# Mutating a nanobody against a BrnT family toxin

A threonine on one of the target's strands sat at the heart of the binding site, pairing its backbone with the nanobody's CDR1 loop while CDR3 rested against it. Two tryptophans and several acidic residues lay nearby. The target was a BrnT family toxin from a Planctomycetota bacterium. Every structure and every effect on binding described here was a computer prediction, not a measurement.

Target sequence: MRIVWDSEKETANLERHGIDFATAAQVFADPQAVTDYDADHSRDGEDRWTTIGLAGGLLILVRVTWTDRDGDDEMRIISARPADPRDRTIYLQG

Starting nanobody: QVQLVESGGGLVQPGRSLRLSCAASGYSISLRYMAWYRQAPGKQRELVASITGDGGTKYADSVKGRFTISRDNGKNTVYLQMNSLKPEDTAVYYCNVDRRFYWGQGTQVTVSS

This is the structural model for those sequences.
């Protein structure tokens, strides 16, 4: 499985949330990361997922929203932001 | 580190039942997306059943009404109850957590006369 993203969306995300997607992708190497289905943001024909994990050399907790691409072969990052208190609770309980 | 161990597979006659288990260690499964996949020889791996962190379930059309996914947080284990088994259910069954990209060895289910 490969991790991919749109560079224009990465630039916008960095401006909006202070996190680029190369940093966000580090959450997928966190063995304690928590992934669940994002029912609120899933759409017809496109399932969206949220992963909460450590990035930035394990210094920041990040919520990454992503979708499947080409079946199971690719994971496309859509957005990333610093974890809010609910995200932190999920990570610590998981 | 996270470990998942699948068990409960075997050879059974059509119409019989099996229960697969996926025991996790190294973290809690209670808030995580858990899924069972299967792969028959020469076919692509397919989703069989899933359970979300809040308990929502989904099933492949081919198994609806016959298979039930469940989670026991006290045992940190996910189950797949497979009733009314058919030869078409023959496959290696895999447990997956958090949509992770690597897979264990799975557990073989063979349904044959």
């Amino acid at each position: 499985m490969r991790i991919v993203w749109d560079s224009e969306k990465e630039t916008a995300n960095l401006e909006r949330h202070g996190i680029d997607f190369a940093t966000a992708a580090q959450v997928f190497a966190d063995p304690q990361a928590v992934t669940d289905y994002d029912a609120d943001h899933s759409r017809d024909g496109e399932d969206r997922w949220t992963t909460i994990g450590l990035a930035g050399g394990l210094l920041i907790l990040v919520r990454v929203t992503w979708t499947d691409r080409d079946g199971d072969d690719e994971m496309r990052i859509i957005s990333a932001r610093p974890a809010d208190p609910r995200d932190r609770t999920i990570y610590l309980q998981g | 580190q996270v470990q998942l161990v699948e068990s409960g597979g075997g050879l059974v006659q059509p119409g019989r039942s099996l229960r697969l288990s996926c025991a996790a260690s190294g973290y809690s499964i209670s808030l995580r997306y858990m899924a069972w996949y299967r792969q028959a020889p020469g076919k692509q791996r397919e989703l069989v059943a899933s359970i979300t962190g809040d308990g929502g379930t989904k099933y492949a059309d081919s198994v609806k009404g016959r298979f039930t996914i469940s989670r026991d947080n006290g045992k940190n284990t996910v189950y797949l109850q497979m009733n009314s088994l058919k030869p078409e259910d023959t496959a290696v069954y895999y447990c997956n957590v958090d949509r992770r990209f690597y897979w264990g060895q799975g557990t073989q289910v063979t349904v044959s006369s």

Residues are numbered sequentially along each chain, not by an antibody scheme, and belong to the binder unless assigned to the target. Each mutant was made from and compared with the reference, the best design up to that point.

(1) R99→L ranked worse than the starting design. In CDR3, the arginine had lain against target T35, W49 and W66 and formed salt bridges with target D68 and D72. Leucine offered hydrocarbon for the tryptophans but nothing for the acids, and the mutant could not be placed reliably. Either the lost charge or the branched shape might have been responsible.

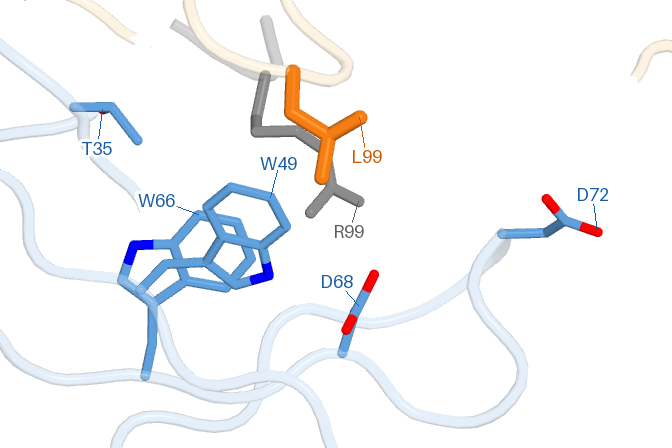
Binder R99→L beside target T35, W49, W66, D68 and D72, with the old side chain gray, the new one orange and target residues blue. Only one of the repeated predictions is pictured each time, with dashes for its possible hydrogen bonds; the text goes by what most predictions agree on, which may be fewer bonds.

(2) Y33→R + R99→K scored far below the reference. Y33, in CDR1, had paired its backbone with target T35 and set its ring against target W49. Arginine replaced that ring with a flexible, charged chain, while lysine kept the charge at 99 in a different shape. No dependable complex emerged, and the two effects could not be separated.

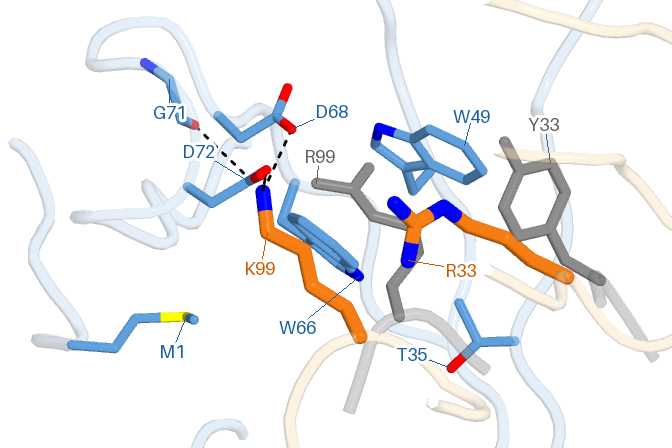
Binder Y33→R + R99→K near target T35, W49, W66, D68 and D72.

(3) D98→R ranked far worse. This CDR3 aspartate had fitted against target V34 and T35, hydrogen-bonding to the latter through both backbone and side chain. A short carboxylate can accept a bond from a backbone amide, which a long arginine side chain cannot do. That mismatch may explain why the binding mode became uncertain.

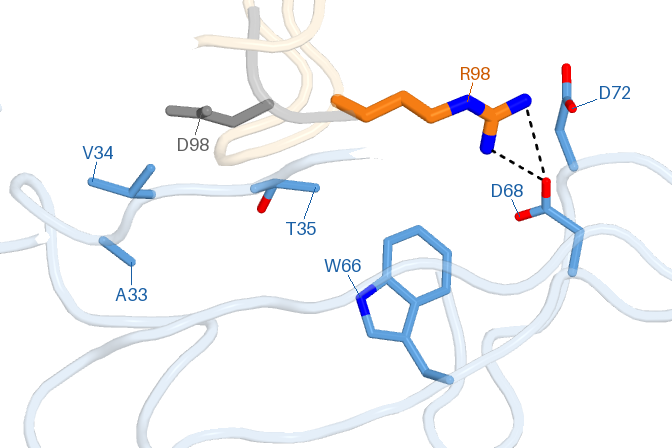
Binder D98→R with target A33, V34, T35, W66, D68 and D72.

(4) G26→M scored about level with the reference and was not kept. The CDR1 glycine had only grazed target Q32, and methionine did no more. A larger hydrophobic side chain apparently found nothing to bury itself against at this edge of the site.

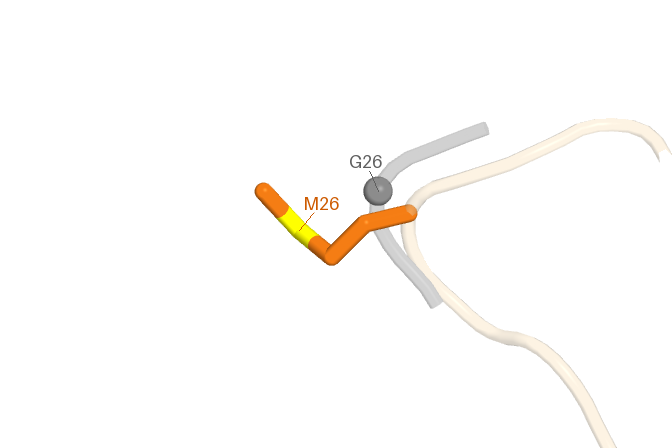
Binder G26→M, with no target residue close enough to draw.

(5) G26→A also left the ranking essentially unchanged. Alanine brushed target Q32 as glycine had. Elsewhere, binder R100 picked up a hydrogen bond to the backbone of target D30, but the extra contact brought no evident benefit, and glycine stayed.

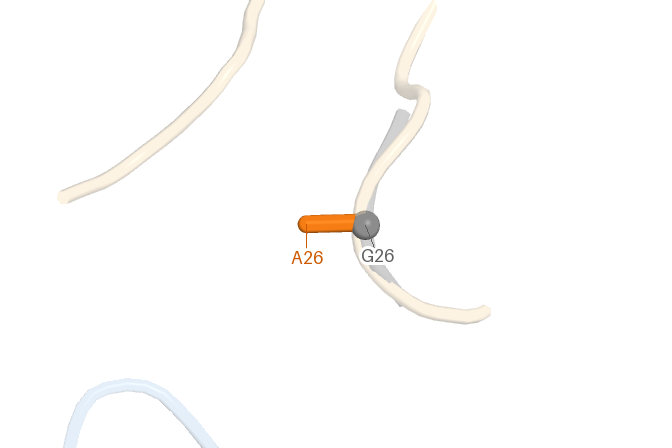
Binder G26→A, with no target residue within drawing range.

(6) With D98→Y, the design fell far below the reference. A bulky aromatic ring replaced the small acid that had bonded to the backbone of target T35, and the complex was no longer predicted with confidence. Since arginine had fared similarly, this position probably needed a compact hydrogen-bond acceptor.

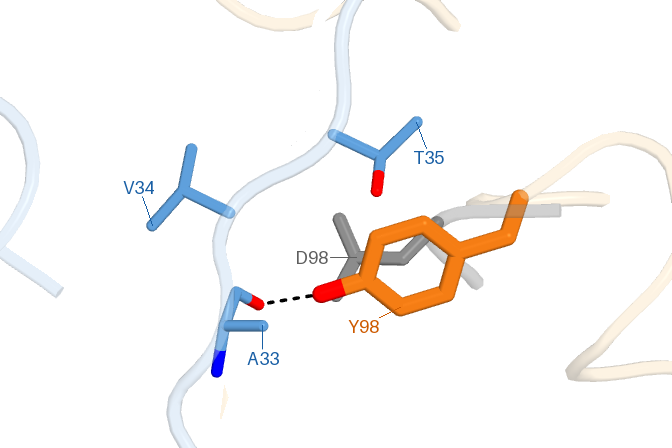
Binder D98→Y beside target A33, V34 and T35.

(7) G53→H ranked worse. The CDR2 glycine had hydrogen-bonded through its backbone to target D36. Histidine kept that bond, added another and leaned on the same aspartate, while binder K58 gained a salt bridge to target D47. These gains did not explain the result. Glycine can adopt backbone angles that strain other residues, so the cost may have lain within the loop.

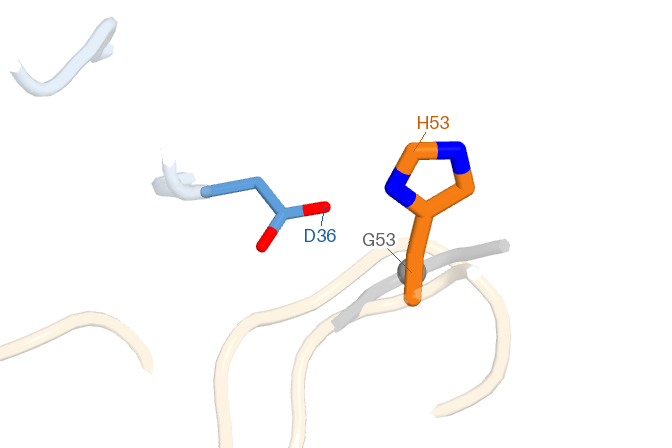
Binder G53→H next to target D36.

(8) R99→Q + F101→Q ranked about the same as the reference and was not carried forward. Q99 still touched target W49 but lost the other contacts, including both salt bridges. Further along CDR3, Q101 scarcely reached target M1, where phenylalanine had rested. Unless the mutations offset each other, the salt bridges were dispensable, suggesting that leucine's trouble at 99 went beyond lost charge.

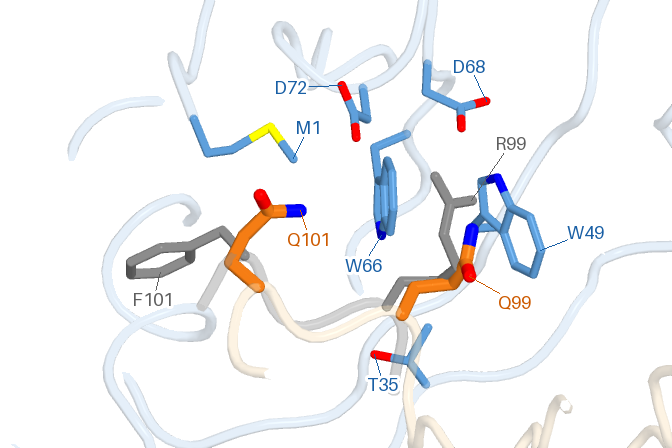
Binder R99→Q + F101→Q with target M1, T35, W49, W66, D68 and D72.

(9) K58→M made no real difference to the ranking. The CDR2 lysine had made glancing contact with target Y37, and methionine, similarly long but uncharged, had no lasting partner. The charge seemed to matter little in this design, and lysine remained.

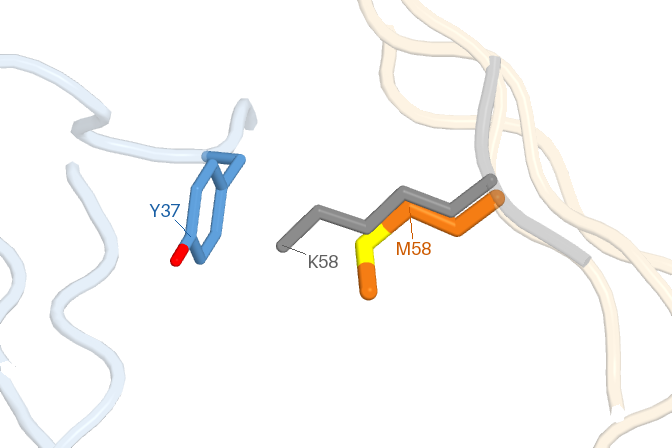
Binder K58→M near target Y37.

(10) L31→I + Y33→W + R100→T scored far below the reference. L31, in CDR1, had nestled against I90 and Q93 on a target helix, Y33 had met target T35 and W49, and R100, in CDR3, had bonded to the backbone of target P31 and A33. The mutations moved a branch point, enlarged a ring and shortened a long hydrogen-bond donor all at once. The resulting arrangement was unreliable, and no single change could be blamed.

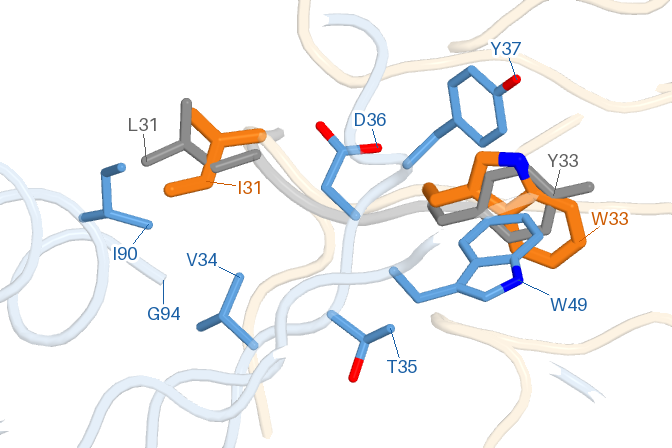
Binder L31→I + Y33→W laid onto the earlier design's pose, near target V34, T35, Y37, W49 and I90.

(11) Y27→H + Y33→F ranked better and became the reference. In CDR1, Y27 had only skimmed target Q32 and G94, whereas histidine hydrogen-bonded to the backbone of target P31. F33 preserved the contacts with target T35 and W49, neither of which required a hydroxyl. CDR3 also changed partners: R100 gave up its bond to target P31, settled against target M1 and W66, and formed a salt bridge with target D68. F101 left target M1 and lay against target F28 and M75. The histidine's bond was a plausible contributor, but neither mutation was tested alone.

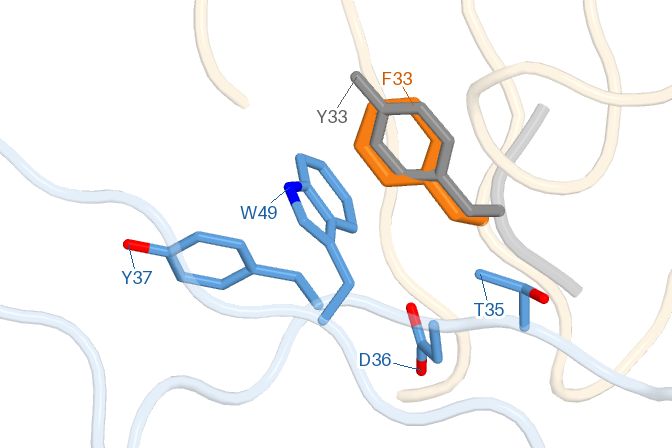
Binder Y33→F beside target T35, D36, Y37 and W49.

(12) T52→L + F101→Y ranked far worse than the new reference. T52, in CDR2, had been only marginally in touch with target D36 and Y37, while F101 had occupied the hydrophobic surface of target F28 and M75. Burying a hydroxyl there could have been costly, as could putting leucine beside an aspartate. Without a trustworthy model of the complex, both explanations stayed open.

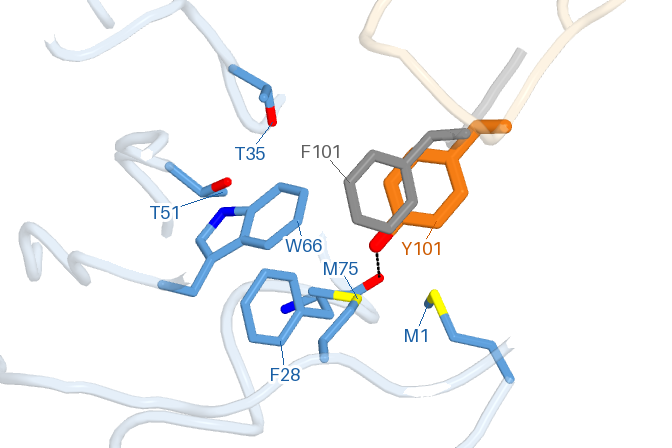
Binder F101→Y among target M1, F28, T35, T51, W66 and M75.

(13) R100→P dropped the design far below the reference. Proline retained contact with target M1 and W66 but lost target M75, the salt bridge to target D68 and a bond to the backbone of target E74. Its neighbours suffered too: R99 left target W66, and Y102 lost a bond to the backbone of target P31. Arginine's reach and charge probably both mattered, and proline's rigid ring may also have distorted the loop.

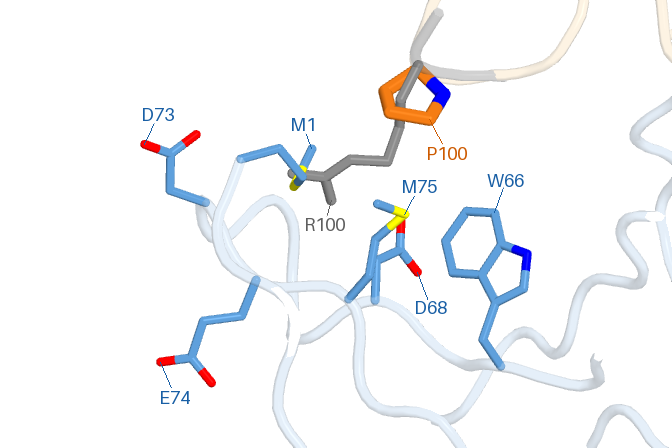
Binder R100→P with target M1, W66, D68, E74 and M75.

(14) R99→I + F101→L ranked far worse. R99 had touched target W49 and W66 and paired with target D68, and F101 had covered target F28 and M75. The mutant found no convincing placement. Isoleucine may have shared leucine's difficulty at 99, or leucine at 101 may have been a poor substitute for a flat ring. Hydrophobicity alone did not appear to be enough.

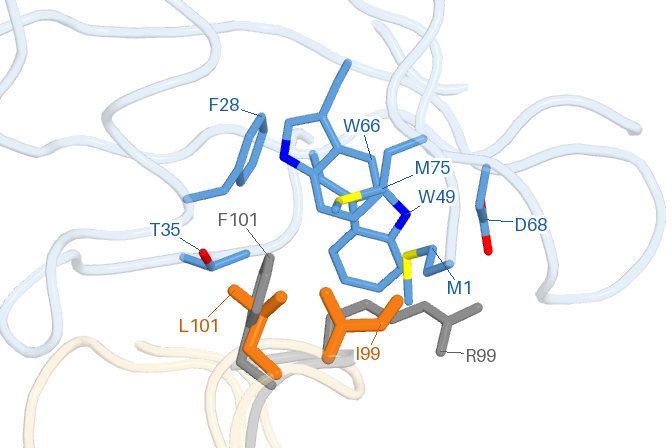
Binder R99→I + F101→L near target F28, W49, W66, D68 and M75.

(15) T52→D + R99→A scored above the reference and replaced it. Alanine gave up the salt bridge to target D68 yet still met target W49 and W66. D52, like threonine, hardly reached target D36 and Y37. The gains appeared in CDR1, where S28 came against target G94 and F33 added packing and a backbone hydrogen bond with target D36, although Y102 lost its bond to target P31. A smaller residue at 99 may have let the nanobody sit closer, but the credit belonged to the pair.

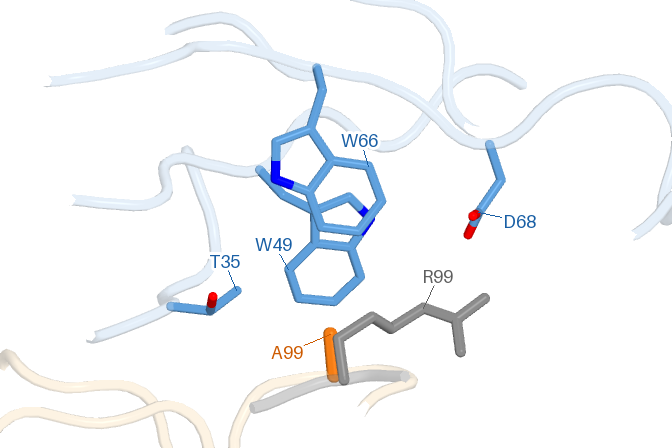
Binder R99→A beside target T35, W49, W66 and D68.

(16) L31→N ranked better and was carried forward. Leucine had rested on target I90 and Q93, whereas asparagine stayed against the isoleucine and hydrogen-bonded to the glutamine. An amide of roughly leucine's size plausibly suited this partly polar face of the helix.

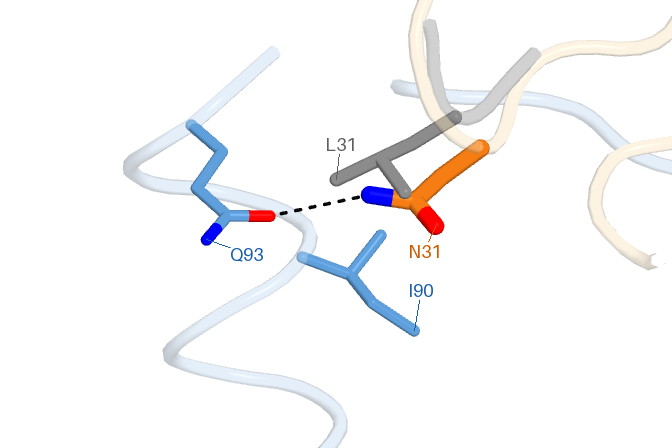
Binder L31→N next to target I90 and Q93.

(17) N31→L + F33→Y + M34→N scored above the reference and took its place. Leucine traded the hydrogen bond to target Q93 for its original packing. Tyrosine kept the phenylalanine's backbone bonds to target T35 and D36 and its contacts with target D36, Y37 and W49. Position 34, in CDR1, had no steady target partner before or after, so the contacts did not account for the gain. Relative to mutant 15, only positions 33 and 34 differed, and one or both may have helped shape the loop.

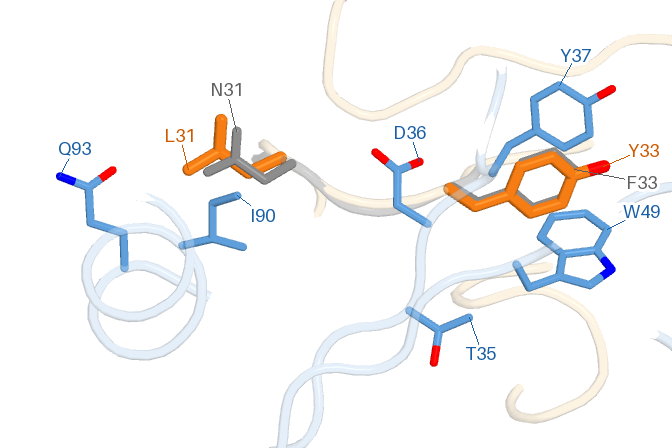
Binder N31→L + F33→Y with target T35, D36, Y37, W49, I90 and Q93.

(18) Y33→R + D98→L + R100→T ranked far worse. It removed the ring lying on target Y37 and W49, the acid bonded to the backbone of target T35, and the arginine spanning target M1, W66, M75 and D68. The model could not settle on a complex. Each position had featured in earlier losses, so the damage may have had several sources.

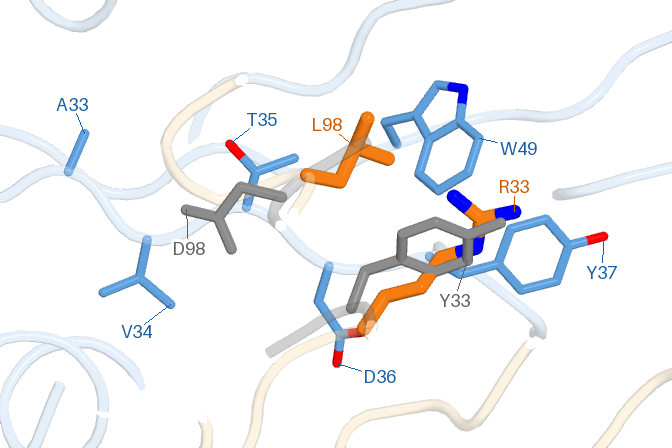
Binder Y33→R + D98→L laid onto the earlier design's pose, near target V34, T35, D36, Y37 and W49.

The best design was mutant 17, which ranked far better than the start and had a confidently predicted interface. With positions 31 and 33 restored, its net mutations were Y27→H + M34→N + T52→D + R99→A.

Final nanobody: QVQLVESGGGLVQPGRSLRLSCAASGHSISLRYNAWYRQAPGKQRELVASIDGDGGTKYADSVKGRFTISRDNGKNTVYLQMNSLKPEDTAVYYCNVDARFYWGQGTQVTVSS

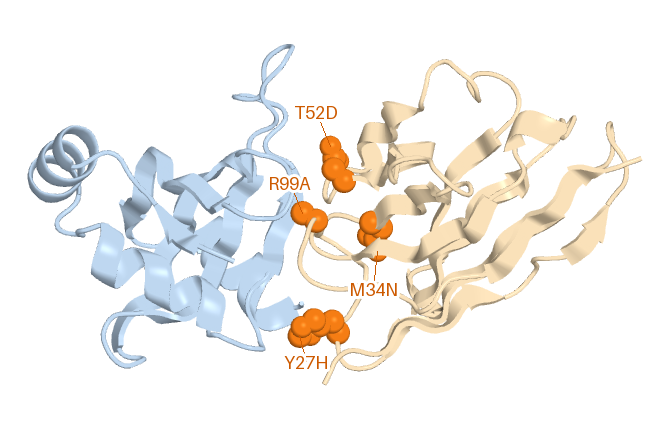
The whole final complex, with the target pale blue, the binder pale orange and side chains that differ from the start as orange spheres.

The predictions favored a binder that engaged the target strand around T35 through backbone hydrogen bonds. That meant tyrosine or phenylalanine at binder position 33, pairing with the strand while covering target Y37 and W49, and a compact aspartate at 98. In CDR3 they favored arginine at 100, long enough to cross target M1, W66 and M75 and reach target D68. Phenylalanine at 101 filled the neighbouring hydrophobic patch, and alanine sufficed at 99, although the evidence for both came from combined mutations.

Around this core, the higher-ranked designs had histidine at 27 bonding to the target backbone, leucine or asparagine at 31 against the helix, and glycine at 53. Binder D52 and N34 arrived with improvements but had no clear contact role, while the changes at 26 and 58 mattered little. The predictions argued against bulky residues at 98, proline at 100, histidine at 53 and leucine at 99. Less certainly, because other mutations came with them, they also disfavored arginine or tryptophan at 33, isoleucine at 99, threonine at 100, and replacing F101 once it lay against target F28 and M75.